# Side-chain substitutions in a minibinder against a Thalassobaculum PAS domain protein

The target is a PAS domain-containing protein from Thalassobaculum, and the sequence here may cover just one domain. The site lies mainly across its β-strands, with contributions from segments near both termini.

Target sequence: MTTVSCIRTAALKPRARAFADYWLSLPRTDLIPYRRDFEPGALAGILNTFLIFEIVAPDHFLVRLAGTTVIEHYGREITGQNYLDFRTPQERPITRAAMTLIATHPCGQLVSQAVRTGDGKGRISESFGLPMRDDAGRATLLYYQVDDIRLDDFKTREERYLLEKKTAIRHFIDIGNGIPDFPQVGTLS

Starting binder, 64 residues: MKFDFLKGFTEDDLKDMYEQLKEIFEGDTDLAAEYDPEILAQKREIYDYLTDAFENGLYEEKFQ

This is the structural model for those sequences.
Amino acid sequence: MTTVSCIRTAALKPRARAFADYWLSLPRTDLIPYRRDFEPGALAGILNTFLIFEIVAPDHFLVRLAGTTVIEHYGREITGQNYLDFRTPQERPITRAAMTLIATHPCGQLVSQAVRTGDGKGRISESFGLPMRDDAGRATLLYYQVDDIRLDDFKTREERYLLEKKTAIRHFIDIGNGIPDFPQVGTLS
Amino acid sequence: MKFDFLKGFTEDDLKDMYEQLKEIFEGDTDLAAEYDPEILAQKREIYDYLTDAFENGLYEEKFQ
Repeated sequence: MTTVSCIRTAALKPRARAFADYWLSLPRTDLIPYRRDFEPGALAGILNTFLIFEIVAPDHFLVRLAGTTVIEHYGREITGQNYLDFRTPQERPITRAAMTLIATHPCGQLVSQAVRTGDGKGRISESFGLPMRDDAGRATLLYYQVDDIRLDDFKTREERYLLEKKTAIRHFIDIGNGIPDFPQVGTLS
Repeated sequence: MKFDFLKGFTEDDLKDMYEQLKEIFEGDTDLAAEYDPEILAQKREIYDYLTDAFENGLYEEKFQ
């Protein structure tokens, strides 16, 4: 039996729960709150784990902001780049479709990713994404809280780099308009 | 393929992922309670797949 998870009751890791609860507290005229009402200080202890995108065009997911923990895993500044260019050709179209649905359905998204870091270790990491309206009221922003890689797990800077990243699980979260029909990642016959 | 996302990882990477999943399902902590039930169900599928690889001698059949 597959259960439909809604944002108010979904079991989430602590940082994602804090993000979800704060997001739910923000004023809104419909299902999606506004970035102008998002006060970074309310989440000061976890903002280093955030990755914020803007959908500027159907195939252009601009990295608007990357928290310091996220930047350390990329080993370079990624603000201003198109996130879809980091995905393999095989993953690009489904990533684009899934991320578009966050803004357009709208819905939340939980993602588990298989990763390899520079220390030679494999890991399964989690992230949680929610939509946000820009200052003009357009549902174009995607806020992700990325919840798994602590900088103190690594002895050197190079050990922190993400060397491989593949999406293992995508699961949509109901924020008031149900969840979209979407093929599950990793499907087999 | 259902588990194609695991291809391209080394055996050591996959063992690390396996041990992480084992802690969720068989550890003394309540880590499983932090996960959405659907996420947890899919993590169990991955865990069962890797258990077969590492505990039941099926690694080469599954990965090469």

All structures and effects here come from prediction, with designs ranked by their computed interfaces and nothing measured. Each trial makes one substitution in the incumbent, the best design so far.

## Trial 1: T10→Y

T10→Y is heavily disfavored by the calculation. Binder T10 sits in a loop and only grazes target R116, yet the tyrosine variant cannot be placed reliably on the target. That marginal contact does not explain so large a loss.

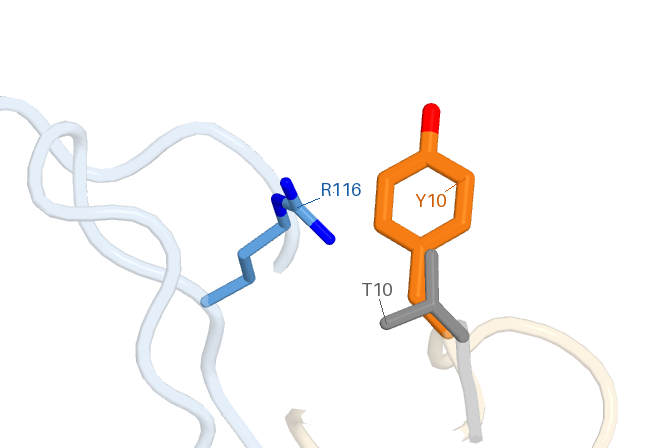
T10→Y overlaid on the incumbent's pose near target R116, with the old side chain gray, the new one orange and the target blue. In every panel, a dashed line is a polar contact in that particular model; the text goes by what most predictions agree on, which may be fewer bonds.

## Trial 2: F5→I

The predicted effect of F5→I is strongly negative. From the binder's opening loop, F5 rests against target A114, T167 and A168, whereas isoleucine leaves the binding arrangement uncertain. These small target residues plausibly offer a shallow surface that a flat ring covers better than a branched chain.

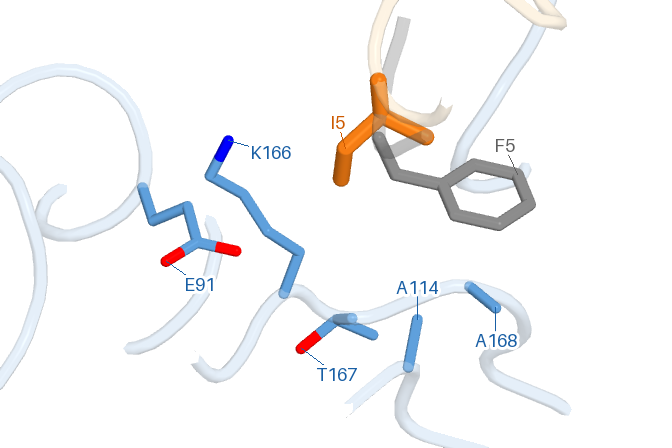
F5→I superimposed on the incumbent's pose, with target A114, K166, T167 and A168.

## Trial 3: F9→R

F9→R is far inferior by the score. Binder F9, in the same loop, lies against target A114, V115, R116, E164 and K166, and the arginine variant has no dependable docking geometry. Losing the ring and bringing a positive charge near target R116 and K166 could both contribute.

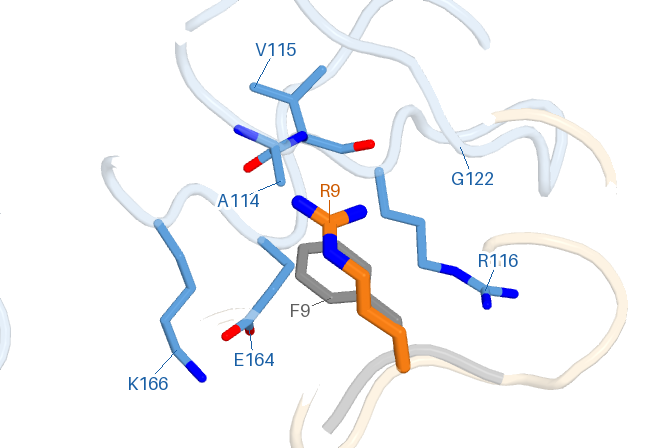
F9→R overlaid on the incumbent's pose among target A114, V115, R116, E164 and K166.

## Trial 4: D13→E

With D13→E, the modelled interaction gets much stronger. Either acid at this position in the binder's first helix touches target R116 and G122 and forms a salt bridge to R116. The new contact is elsewhere: the backbone of binder G8 now hydrogen-bonds to that arginine.

Glutamate's extra methylene may let the ion pair hold target R116 where the binder loop can also reach it. E13 is carried forward.

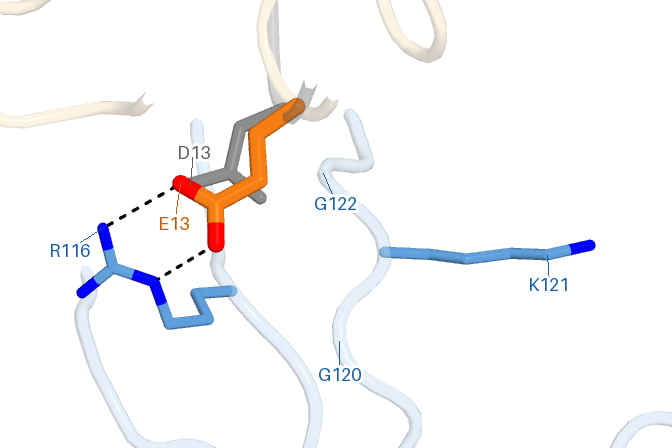
D13→E beside target R116, G120, K121 and G122.

## Trial 5: D16→W

The calculation strongly disfavors D16→W. Binder D16, on the first helix, contacts target K121 and G122 and hydrogen-bonds to the G122 backbone. Tryptophan retains only the K121 contact. Binder E13 also comes against target K121, while binder M17 loses target I124.

The bulky ring probably fits this glycine-rich stretch poorly, sacrificing a hydrogen bond and disturbing nearby packing. D16 stays.

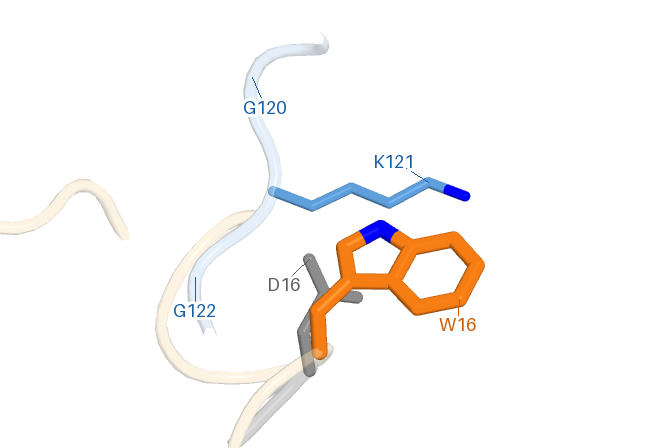
D16→W next to target G120, K121 and G122.

## Trial 6: I39→V

I39→V has a positive predicted effect. On the binder's second helix, I39 meets target L110, I169 and H171, and valine keeps L110 and H171. Meanwhile, binder E34 gains a salt bridge to target K13, and binder D36 reaches target L110.

Valine is still hydrophobic and β-branched but one carbon smaller, which may let the preceding loop settle against the target. V39 joins E13 in the incumbent.

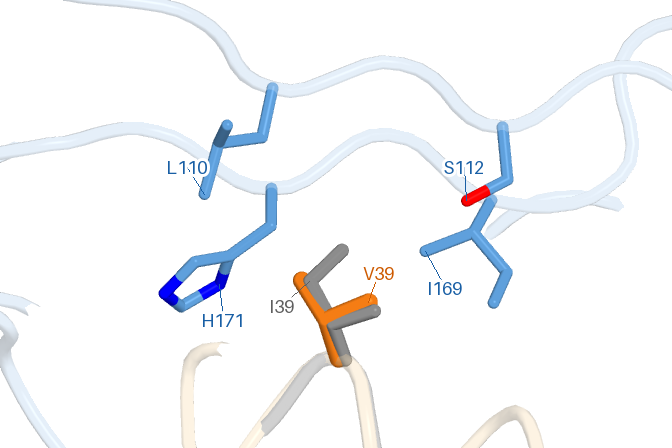
I39→V with target L110, S112, I169 and H171.

## Trial 7: Y35→S

The modelled interaction gets weaker with Y35→S. Binder Y35, in the loop before the second helix, hydrogen-bonds to target K13 and leans on E126. Serine merely brushes target A11 and E126. Binder E34 also loses its backbone hydrogen bond and packing with target K13, and binder D36 loses target L110.

These losses suggest that the ring braces the surrounding loop, something serine is too small to do. Y35 is retained.

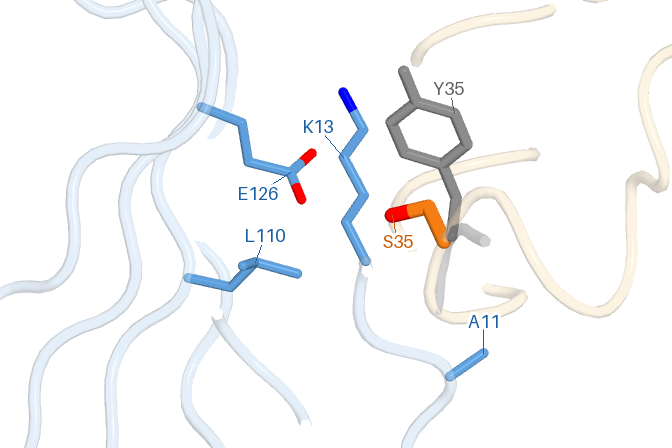
Y35→S near target A11, K13, L110 and E126.

## Trial 8: D36→P

D36→P is superior by the score. Binder loop residue D36 hydrogen-bonds to target S5 and H171, makes a backbone bond with A11 and touches L110. Proline gives up those hydrogen bonds and nestles against target A11, L110 and H171. Binder K43 gains a hydrogen bond to target S112, binder V39 trades target L110 for I169, and binder E34 loses its salt bridge.

A stiffer loop and nonpolar packing may outweigh the lost polar contacts. The incumbent now carries E13, P36 and V39.

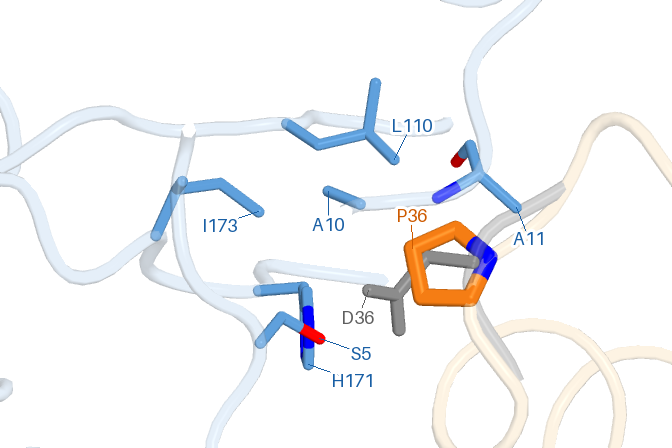
D36→P among target S5, A11, L110 and H171.

## Trial 9: E34→D

E34→D leaves the modelled interaction essentially unchanged. Binder loop residue E34 makes backbone-to-backbone hydrogen bonds with target L12 and K13 and contacts K13 and P14. The shorter aspartate loses only P14, suggesting that this contact matters little. E34 stays.

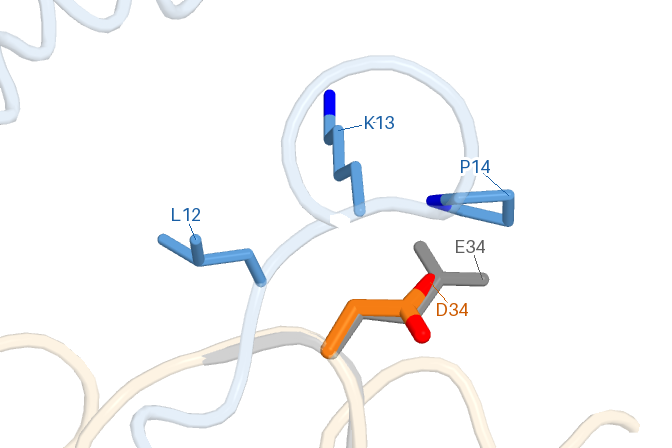
E34→D alongside target L12, K13 and P14.

## Trial 10: E34→N

The predicted effect of E34→N is neutral. Asparagine likewise loses target P14 while preserving the backbone bonds and the contact with target K13. The negative charge appears dispensable, which fits the lack of a salt bridge here in the incumbent. The substitution is not kept.

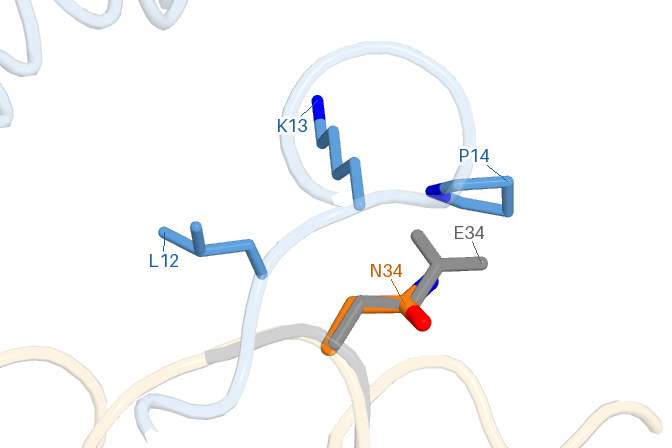
E34→N with target L12, K13 and P14.

## Trial 11: Q20→A

Q20→A is about level with the incumbent by the score. Binder Q20, on the first helix, touches target I124 and hydrogen-bonds to its backbone. Alanine makes no consistent contact, while binder K43 picks up target I169.

That gain may compensate, or the original bond may offer little advantage over bonding to water. Q20 remains.

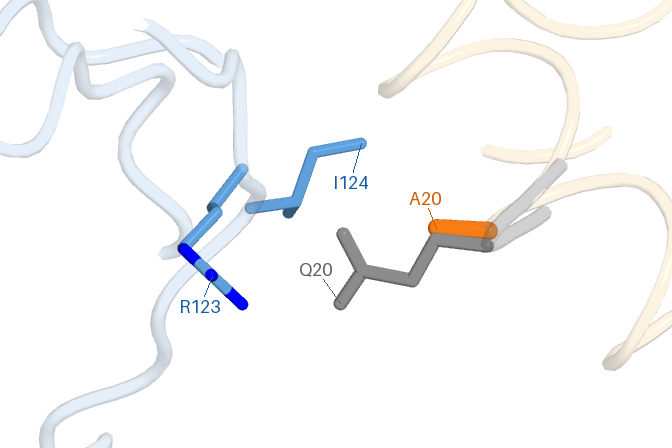
Q20→A beside target R123 and I124.

## Trial 12: E34→Q

The calculation neither favors nor disfavors E34→Q. Glutamine matches glutamate's length but also loses target P14, keeping the backbone bonds to L12 and K13 and the packing against K13. Similar results for all the replacements suggest that this position works mainly through its backbone. The incumbent stands.

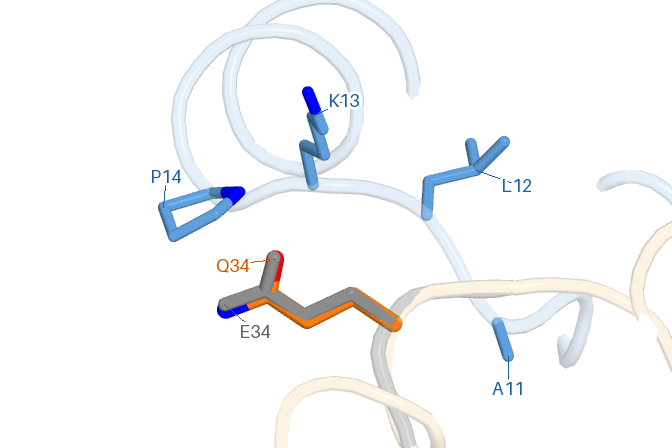
E34→Q near target A11, L12, K13 and P14.

## Trial 13: D16→S

With D16→S, the modelled interaction holds steady. Serine no longer packs against target G122, but keeps the hydrogen bond to its backbone and the K121 contact. Binder E13 gains target K121, and binder F9 loses target E164.

Set beside the tryptophan result, this suggests that small size and hydrogen bonding matter more here than charge. D16 is kept.

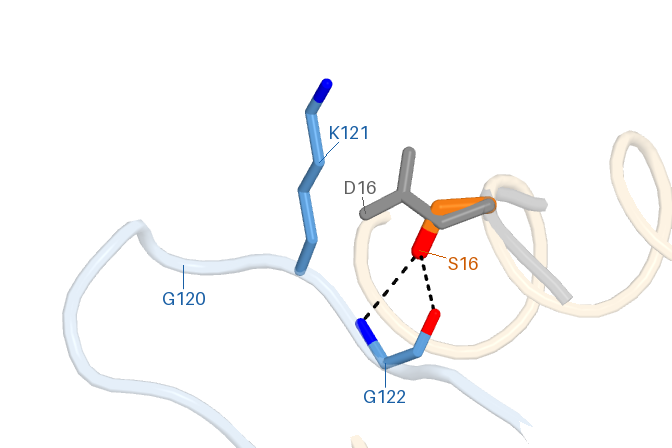
D16→S facing target G120, K121 and G122.

## Trial 14: A33→R

A33→R has no appreciable predicted effect. Either side chain at this binder loop position only skims target A11. Binder E34 gains a salt bridge and Y35 a hydrogen bond, both to target K13, but the added contacts do not lift the ranking. A33 stays.

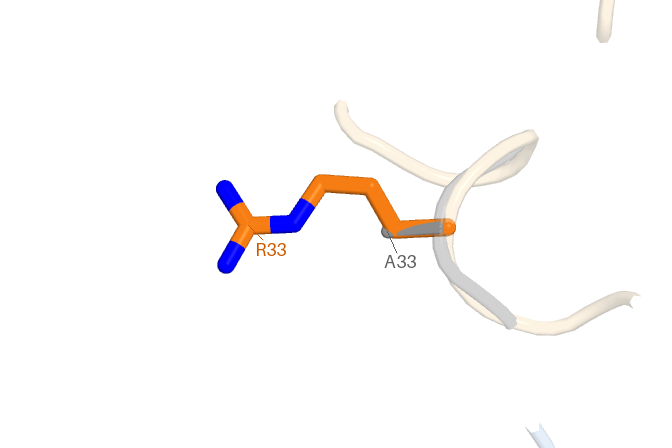
A33→R, with no target residue near enough to be drawn.

## Trial 15: F3→D

F3→D is disfavored by the calculation. Binder F3, in the opening loop, rests on target T187, whereas aspartate finds no lasting partner. Binder Y35 also loses its packing against target K13, although binder E34 gains a salt bridge to that lysine and binder E13 reaches target K121.

Losing the ring's contact with the target's C-terminal tail is a plausible cause. F3 is retained.

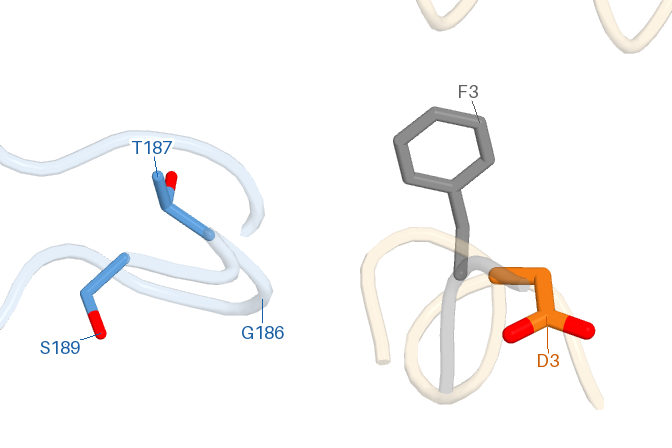
F3→D near target G186, T187 and S189.

## The final design and what the target wants

The best design combines D13→E, D36→P and I39→V. It is far superior to the start by the score, and its interface is predicted with confidence.

Final sequence: MKFDFLKGFTEDELKDMYEQLKEIFEGDTDLAAEYPPEVLAQKREIYDYLTDAFENGLYEEKFQ

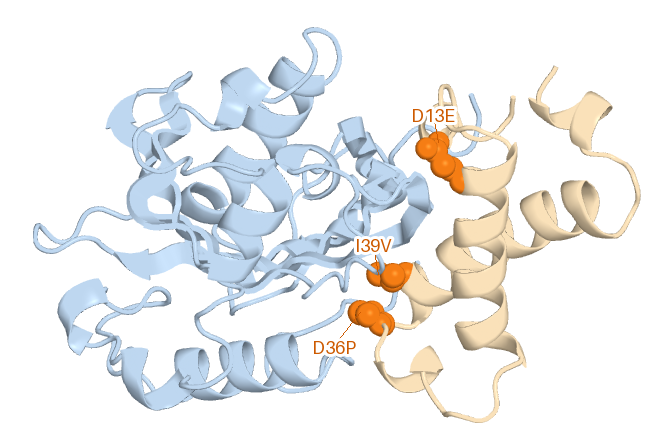
The final complex, with the target pale blue, the binder pale orange and the side chains that differ from the start as orange spheres.

In the binder's opening loop, the predictions favor aromatic rings: F5 and F9 over the strand surface around target A114, and F3 against target T187. On the first helix, they favor glutamate at 13 to pair with target R116, and a small hydrogen-bonding residue at 16 for the backbone of target G122. Binder M17 and L21 cover target I124, though neither is varied here.

Further along, the preference is for tyrosine at binder position 35, proline at 36 against target A11, L110 and H171, and a compact valine at 39. Binder positions 20, 33 and 34 tolerate the replacements tried.

The predictions argue against bulky aromatics at binder positions 10 and 16, and against giving up the rings at 3, 5, 9 and 35.